The target is a DUF6894 domain-containing protein from Methylobacterium, possibly a single domain of it: MPRYYLDLHDEQSTTRDTVGIECADGDAVGVMANRLLAEVAAHEPIIAGQKTLLASVRDEAGHVVYASTLNLTGTRVQIPAKVPPTQVILQVA

The starting binder is an antibody Fv, numbered sequentially along each chain: VH: QVQLVQSGAEVKKPGASVKVSCKAFGYKFYRHDIHWVRQAPGQGLEWVGWIRPALGITNYAQKFQGRVTMTRDTSISTAYMELSRLRSDDTAVYYCARSLDDTALGGIWGQGTMVTVSS VL: DIQMTQSPSSVSASVGDRVTIACRASESISNDLNWYQQRPGKAPQLLIYAASTLQSGVPSRFSGSGSGTDFTLTINSLQPEDFATYYCQQEKTTTLTFGGGTKLEIK

Structure prediction before any mutation:
Amino acid sequence: MPRYYLDLHDEQSTTRDTVGIECADGDAVGVMANRLLAEVAAHEPIIAGQKTLLASVRDEAGHVVYASTLNLTGTRVQIPAKVPPTQVILQVA
Amino acid sequence: QVQLVQSGAEVKKPGASVKVSCKAFGYKFYRHDIHWVRQAPGQGLEWVGWIRPALGITNYAQKFQGRVTMTRDTSISTAYMELSRLRSDDTAVYYCARSLDDTALGGIWGQGTMVTVSS
Amino acid sequence: DIQMTQSPSSVSASVGDRVTIACRASESISNDLNWYQQRPGKAPQLLIYAASTLQSGVPSRFSGSGSGTDFTLTINSLQPEDFATYYCQQEKTTTLTFGGGTKLEIK
Repeated sequence: MPRYYLDLHDEQSTTRDTVGIECADGDAVGVMANRLLAEVAAHEPIIAGQKTLLASVRDEAGHVVYASTLNLTGTRVQIPAKVPPTQVILQVA
Repeated sequence: QVQLVQSGAEVKKPGASVKVSCKAFGYKFYRHDIHWVRQAPGQGLEWVGWIRPALGITNYAQKFQGRVTMTRDTSISTAYMELSRLRSDDTAVYYCARSLDDTALGGIWGQGTMVTVSS
Repeated sequence: DIQMTQSPSSVSASVGDRVTIACRASESISNDLNWYQQRPGKAPQLLIYAASTLQSGVPSRFSGSGSGTDFTLTINSLQPEDFATYYCQQEKTTTLTFGGGTKLEIK
């Protein structure tokens, strides 16, 4: 079975996969990379702001053969009690 | 202060099972692999297997296939190793260790858990 | 599995001596070799990774060399705290293996 290394990156750090996993093919490892991103995002939630995670898959020769990115953006929505009417003071023609 | 803290010593009879815990502190538990390594009294180190916490994927040494189960609970940053059908030659100190960015088997080790199997 | 053979199994030496410990792999592991120190009653500690790179905080009297199948750990000018057991460990494959250990004893 081919062996692949799944590195995880964010804005400030890299976690290198020094163990590797044996996968049947590139599609199988791509699924695992996507699962890795989803699991990390679920366990590192944000309330407001942006988080970008990147998984890189290296083969045994050290070449990156697949990459997957997950972007998460959270925004608090504040709904005012009423929308104030628009004041029109003057219009210049 | 990255550290791994293991559960206390266990005494078991042959045929029983043991479950050792390894609680992680000071880092993002699901981003790093956890290895289990054992050492029988007066003997060398023996790799048991590893778990990738984010994926729950495991890899066991062939000697332990069918008797070991490695799990984790990410909500409490804890890895577990369960060894079943214990025999006297399973008597050992069991260590958990975390991988580093530059090594597969880590530079961060738990304090060890003595498991004694005796009739 | 890749077999790791360490020699000698034990060595007696005095403070100030230079000691060399050998580790041989049953097949090439490139430089995917680590060295560990284990003091009695303690967990192992990483000394060297990638055959020759010192882990942070490890004194410069420790050095590693080799690639492929033959590796050495050298301790220059032994100190009292260096009397311990030393293990090599390969990580070329996903099934990790250790050498049998070398016990370094005070003479």

The site on the target has a helical side, running from Met32 through Leu36 and Val40 to His43, with Glu44 just beyond. It also takes in a loop from Arg16 to Glu22, loop residue Arg3, and strand residues including Leu8, Asp10, Thr15 and Lys51. All structures here, and all judgements of whether a replacement helps, harms or preserves binding, are computed rather than measured.

## Trial 1: VH position 54

Is the VH Ala54Lys variant predicted to bind the target less or more avidly than the starting design?

Result: Far less avidly. In CDR-H2, Ala54 just grazes target Leu36 and Glu39. With lysine there, the complex cannot be modelled reliably, so the new contacts are unknown. A long, charged side chain may fit poorly against the helix, even with a glutamate nearby. The starting design remains the best so far.

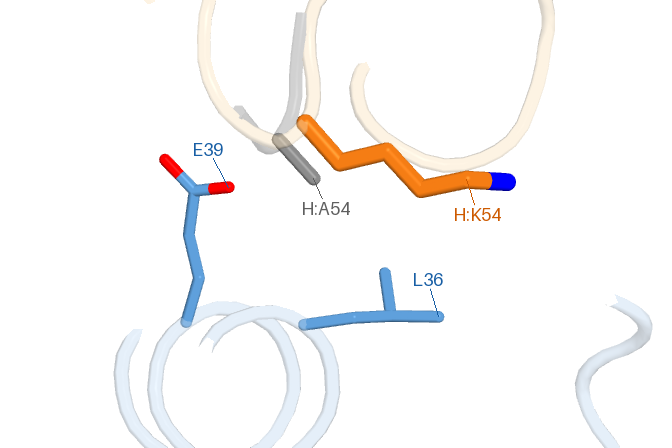
VH Ala54Lys, with the old side chain in gray, the new one in orange, and target Leu36 and Glu39 in blue. These views use one predicted model apiece and draw its polar contacts as dashes; the description keeps to bonds found in a majority of the models.

## Trial 2: VL position 29

Does VL Ile29Val do anything to binding at all?

Result: Not really, it is predicted to be neutral. Neither isoleucine nor the shorter valine keeps a lasting contact with the target from this CDR-L1 position, which probably explains the indifference. The replacement is not kept.

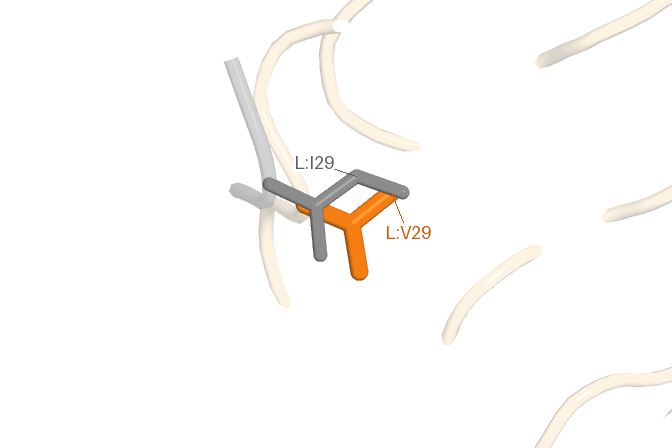
VL Ile29Val, with no target residue close enough to be drawn.

## Trial 3: VH positions 32 and 54

Can VH His32Leu + Ala54Lys be regarded as beneficial for engagement of the target?

Result: No, it is predicted to be detrimental. Beforehand, His32 in CDR-H1 brushes target Thr15, and VH Ala54 lightly meets the helix. Afterwards, no dependable binding arrangement emerges. Lysine is the likely culprit, given its effect alone, although the leucine is not tested separately. Both replacements are dropped.

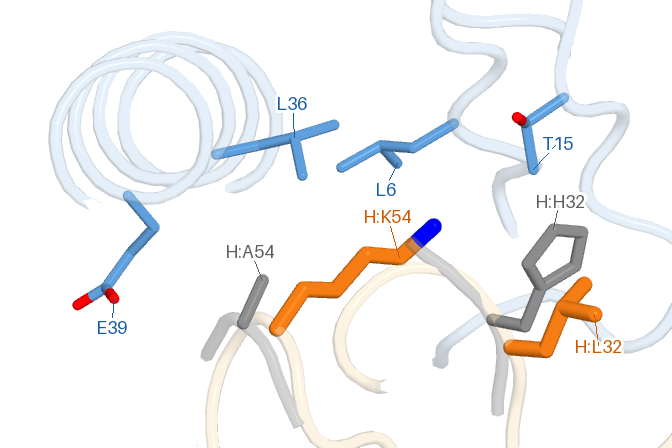
VH His32Leu + Ala54Lys with target Leu6, Thr15, Leu36 and Glu39.

## Trial 4: VH position 31

Does VH Arg31Ser weaken the interaction between the binder and the target?

Result: Yes, it weakens the predicted interaction. Arg31 in CDR-H1 rests against target Leu8 and forms salt bridges with Asp10 and Glu44, despite the like charge of target Lys51 nearby. The serine variant cannot be placed with confidence. Short and uncharged, serine presumably cannot replace those pairings, and arginine stays.

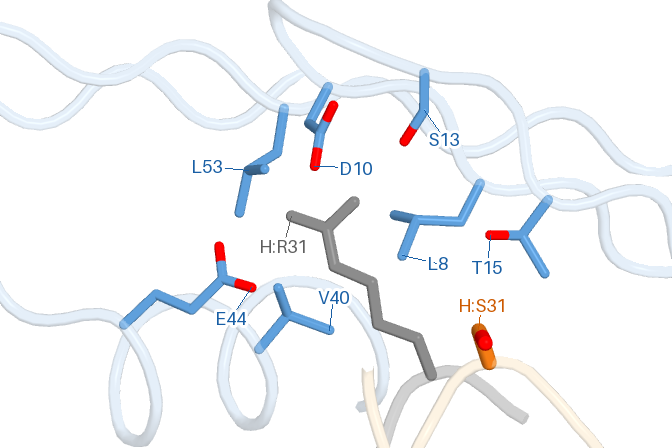
VH Arg31Ser with target residues including Leu8, Asp10 and Glu44.

## Trial 5: VH position 104 and VL position 94

How does VH Ala104Pro + VL Thr94Gln rate: better binder, worse binder, or equivalent?

Result: Equivalent, by prediction. In CDR-H3, proline preserves alanine's packing against target Thr18 and Val19 but loses the backbone hydrogen bond to Thr18, plausibly because it has no amide hydrogen. In CDR-L3, glutamine still lies against target Arg3, and also reaches Glu22 and hydrogen-bonds to the Gly20 backbone. Elsewhere, VH Leu55 loses its packing with target Leu36. Gains and losses may cancel, or each may matter little. Neither replacement is kept.

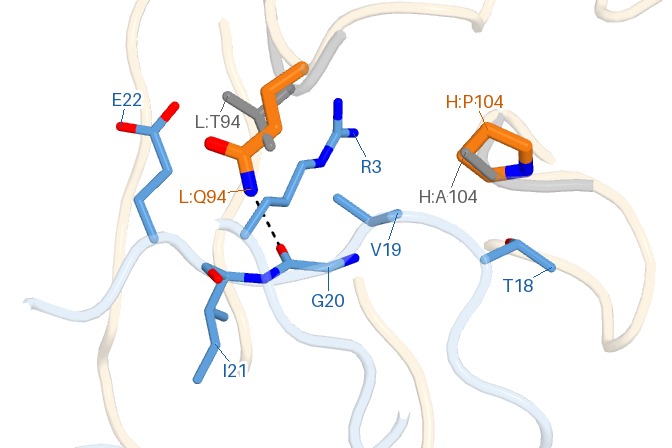
VH Ala104Pro + VL Thr94Gln with target Arg3 and Thr18 through Glu22.

## Trial 6: VH position 52

Does binding rise after VH Arg52Ala?

Result: No, predicted binding falls sharply. Arg52 in CDR-H2 forms a salt bridge with target Asp17, and the alanine variant yields no trustworthy complex. Alanine cannot make that bridge, but without new contacts to inspect, the cause of the fall remains unsettled. The replacement is discarded.

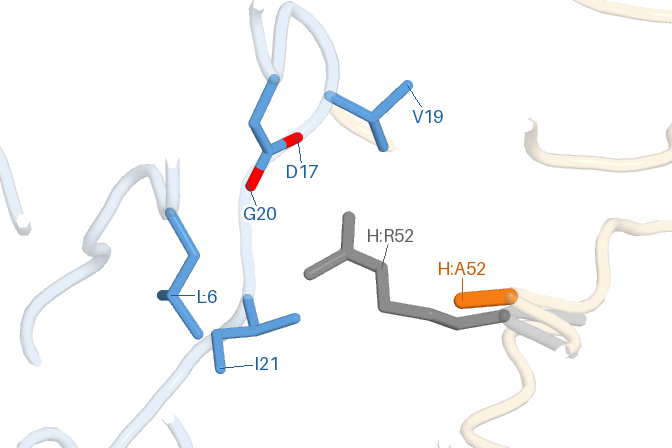
VH Arg52Ala with target Leu6, Asp17, Val19, Gly20 and Ile21.

## Trial 7: VH positions 52 and 57

Is the VH Arg52His + Ile57Val variant expected to bind less or more avidly than the best design so far?

Result: About equally avidly. Both positions lie in CDR-H2. Histidine gives up the salt bridge to target Asp17 and only skims Ile21 and Leu36. Valine trades isoleucine's packing against target Met32 for faint contact with Ile21 and Met32. These sparser contacts do not explain the level outcome, but they suggest that the bridge is dispensable. The pair is not kept.

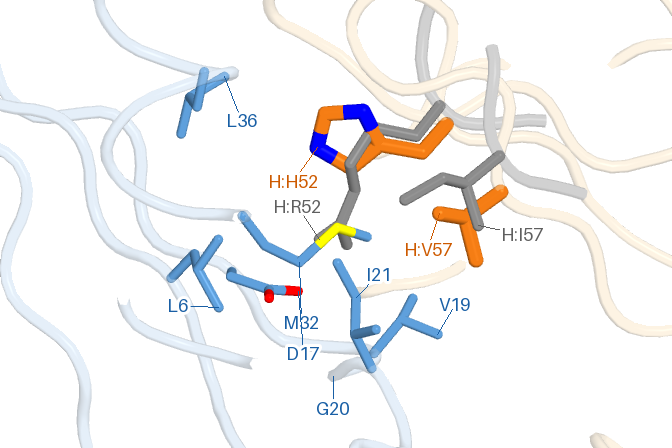
VH Arg52His + Ile57Val with target residues including Asp17, Ile21, Met32 and Leu36.

## Trial 8: VH positions 30 and 52

Does VH Tyr30His + Arg52Gly make any difference to binding?

Result: Not really, its computed effect is neutral. In CDR-H1, histidine retains tyrosine's packing against target Val40, His43 and Glu44 and its hydrogen bond to Glu44, but loses the bond to the His43 backbone. VH Gly52 has no persistent target contact, so the bridge to target Asp17 is gone again. The contacts do not reveal why this pair is tolerated when alanine at VH 52 is not. The starting design stays.

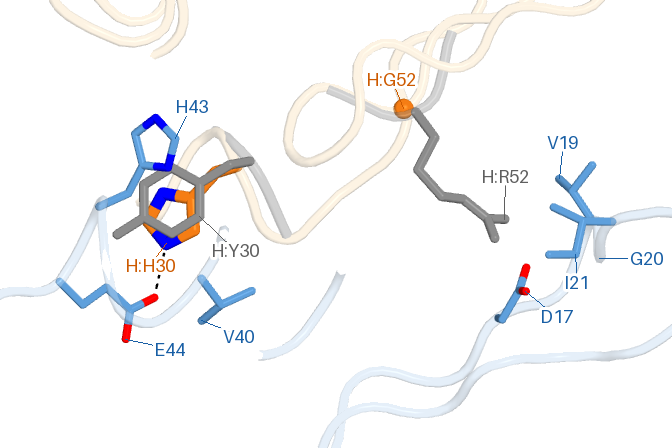
VH Tyr30His + Arg52Gly with target residues including Asp17, Val40, His43 and Glu44.

## Trial 9: VH position 100

Can VH Leu100Pro be considered beneficial for engaging the target?

Result: No, it is predicted to be inconsequential. Leu100 in CDR-H3 makes only glancing contact with target Arg16 and Thr18, and proline just brushes Thr18. There seems to be little side-chain packing to lose. Proline is not adopted.

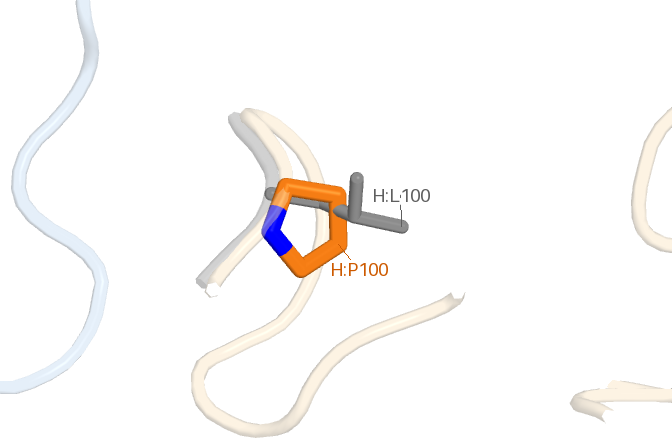
VH Leu100Pro, with no target residue near enough to be shown.

## Trial 10: VH position 50

Does VH Trp50Phe weaken the interaction with the target?

Result: No, the modelled interaction is essentially unaffected. Trp50 in CDR-H2 lies against target Val19 and Ile21, whereas phenylalanine covers only Val19. VL Thr94 also gains packing with target Val19. A smaller aromatic ring appears sufficient for this hydrophobic patch, but it offers no advantage and tryptophan stays.

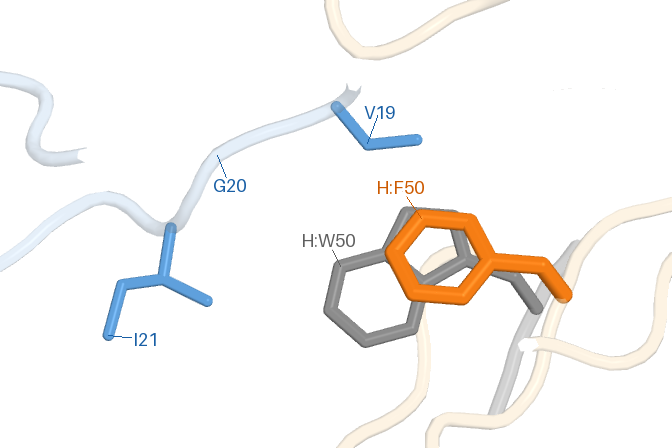
VH Trp50Phe with target Val19, Gly20 and Ile21.

## Trial 11: VH position 101

Does VH Asp101Tyr give a better binder, a worse binder, or an equivalent one?

Result: An equivalent one, as computed. Asp101 in CDR-H3 lightly touches target Thr14, Thr15, Arg16 and Thr18, while tyrosine settles against Arg16. An arginine can suit either a neighbouring acid or an aromatic ring, so this may be an even trade. Aspartate is retained.

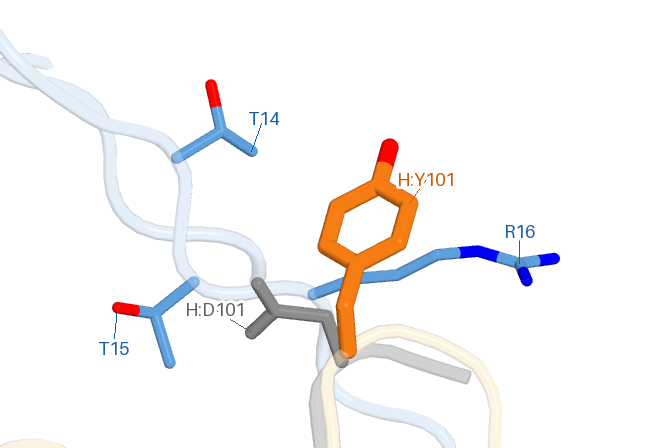
VH Asp101Tyr with target Thr14, Thr15 and Arg16.

## Trial 12: VL position 94

Does binding rise after VL Thr94Gln alone?

Result: No, predicted binding stays flat. As in trial 5, glutamine keeps threonine's contact with target Arg3, and adds packing against Glu22 and a hydrogen bond to the Gly20 backbone. The new contacts may merely repay the cost of taking a flexible, polar side chain out of water. Threonine stays.

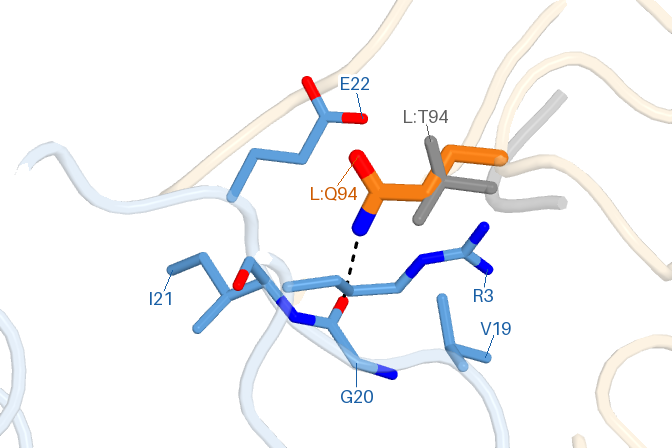
VL Thr94Gln with target Arg3 and Val19 through Glu22.

## Trial 13: VH position 33

Is the VH Asp33Tyr variant predicted to bind less or more avidly than the best design so far?

Result: Far more avidly. Asp33 in CDR-H1 holds a negative charge close to target Asp17. Tyrosine instead hydrogen-bonds to that aspartate and packs against both it and target Val19. The gain probably comes from exchanging repulsion for a hydroxyl that suits the acid and a ring that suits the valine. Nearby, VH His32 now packs against target Thr15, and VH Arg52 hydrogen-bonds to the backbone of target Leu6. This variant becomes the best design so far.

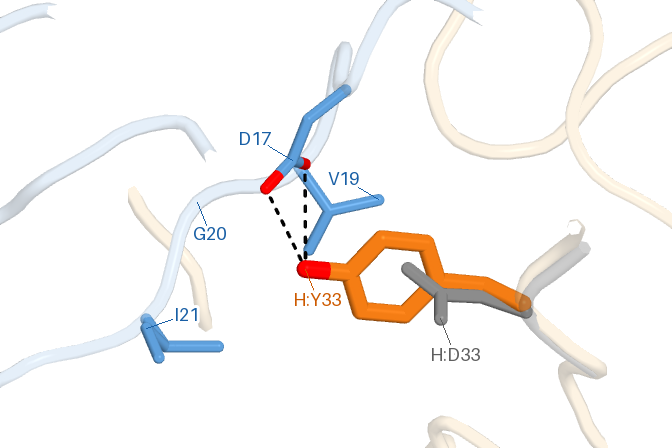
VH Asp33Tyr with target Asp17, Val19, Gly20 and Ile21.

## Trial 14: VH positions 30 and 52

With VH Tyr33 in place, does VH Tyr30Ile + Arg52Phe do anything to binding?

Result: Yes, it strengthens predicted binding. In this background, VH Tyr30 packs only against target His43, while isoleucine meets Val40 as well. Phenylalanine gives up arginine's salt bridge to target Asp17 and hydrogen bond to the Leu6 backbone, and nestles against Ile21 and Leu36. Elsewhere, VL Thr94 gains packing with target Glu22, and VH His32 loses its packing with target Thr15.

A better match to hydrophobic surfaces is a plausible reason, although neither replacement can be credited alone. Both are carried forward.

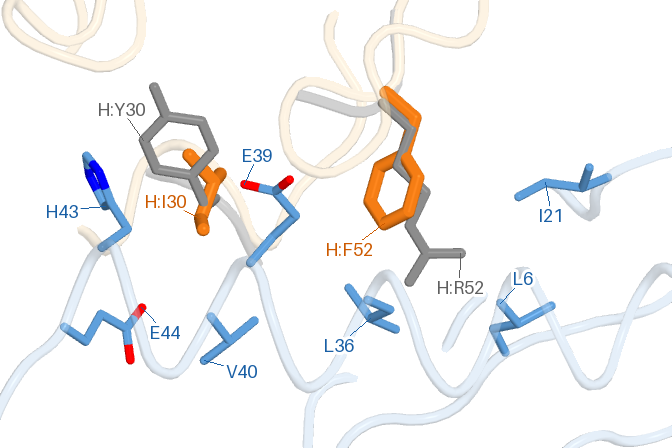
VH Tyr30Ile + Arg52Phe with target residues including Ile21, Leu36, Val40 and His43.

## Trial 15: VH position 100

Can VH Leu100Asp be regarded as beneficial for engagement of the target?

Result: Yes, it is predicted to be beneficial. In the best design so far, VH Leu100 hydrogen-bonds through its backbone to target Thr18, and aspartate does the same, so direct contacts do not explain the gain. VH Tyr33 does add packing against target Ile21, which may reflect a small adjustment of the interface. Aspartate is carried forward.

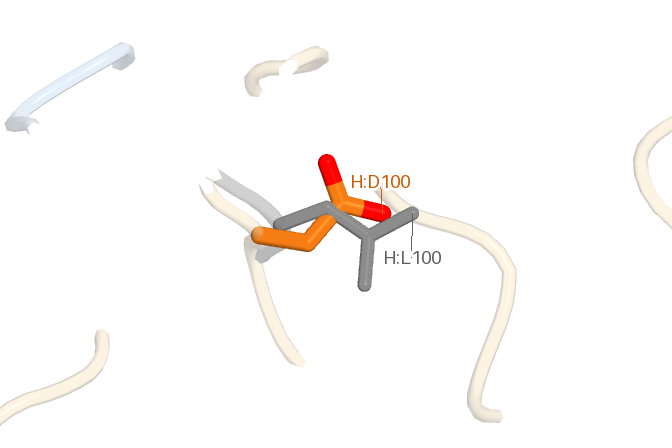
VH Leu100Asp, with no target residue close enough to appear.

## Trial 16: VH position 102

Does VH Asp102Lys weaken the interaction between binder and target?

Result: No, the predicted interaction is essentially unaffected. Aspartate and lysine alike only graze target Thr18 from this CDR-H3 position, which may be why reversing the charge matters little. Elsewhere, VH Lys28 loses its salt bridge with target Glu44 at no evident net cost. The replacement is not kept.

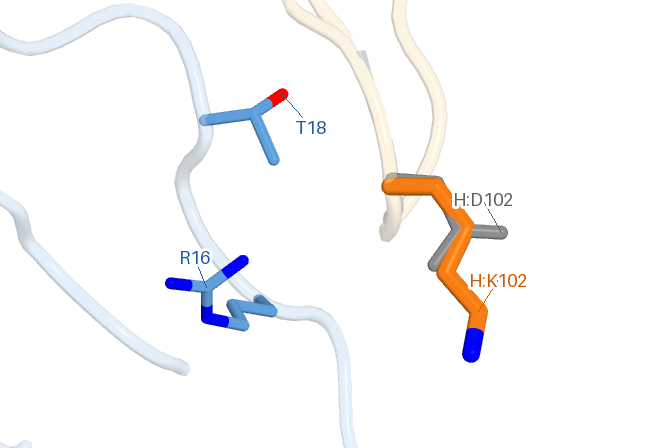
VH Asp102Lys with target Arg16 and Thr18.

## The best design overall

The best design carries VH Tyr30Ile + Asp33Tyr + Arg52Phe + Leu100Asp. It is predicted to bind far better than the starting design, and its interface is modelled with confidence.

Its sequence is: VH: QVQLVQSGAEVKKPGASVKVSCKAFGYKFIRHYIHWVRQAPGQGLEWVGWIFPALGITNYAQKFQGRVTMTRDTSISTAYMELSRLRSDDTAVYYCARSDDDTALGGIWGQGTMVTVSS VL: DIQMTQSPSSVSASVGDRVTIACRASESISNDLNWYQQRPGKAPQLLIYAASTLQSGVPSRFSGSGSGTDFTLTINSLQPEDFATYYCQQEKTTTLTFGGGTKLEIK

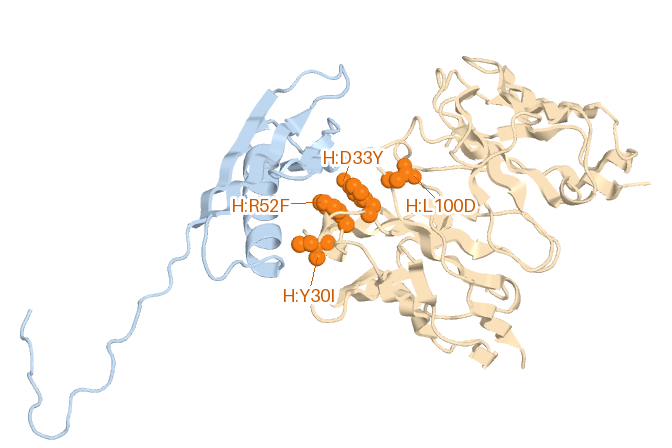
The whole final complex, with the target in pale blue, the binder in pale orange, and side chains that differ from the start as orange spheres.

## What this target wants from a binder

Most clearly, the predictions favor tyrosine over aspartate at VH 33, where it hydrogen-bonds to target Asp17 and covers Val19 and Ile21. They also favor a long, positive arginine at VH 31, reaching target Asp10 and Glu44. Alongside VH Tyr33, they prefer hydrophobic VH Ile30 and Phe52, tested only as a pair, facing target Val40 and His43 in the first case and Ile21 and Leu36 in the second. At VH 50, either tryptophan or phenylalanine serves against target Val19.

CDR-H3 holds target Arg16 and Thr18 largely through backbone hydrogen bonds, and aspartate is favored over leucine at VH 100 for unclear reasons. VH Leu55, Ile57 and framework Thr74 extend the modelled interface over the target's helix and Ile21, while VL Lys92 and Thr94 meet target Arg3.

The predictions argue against an acid at VH 33, serine at VH 31, lysine in place of the small alanine at VH 54, and alanine at VH 52, even though the salt bridge from that position is dispensable. They show no benefit from the added contacts of VL Gln94 or VH Tyr101, and favor attending first to charge and hydrophobic fit in CDR-H1 and CDR-H2.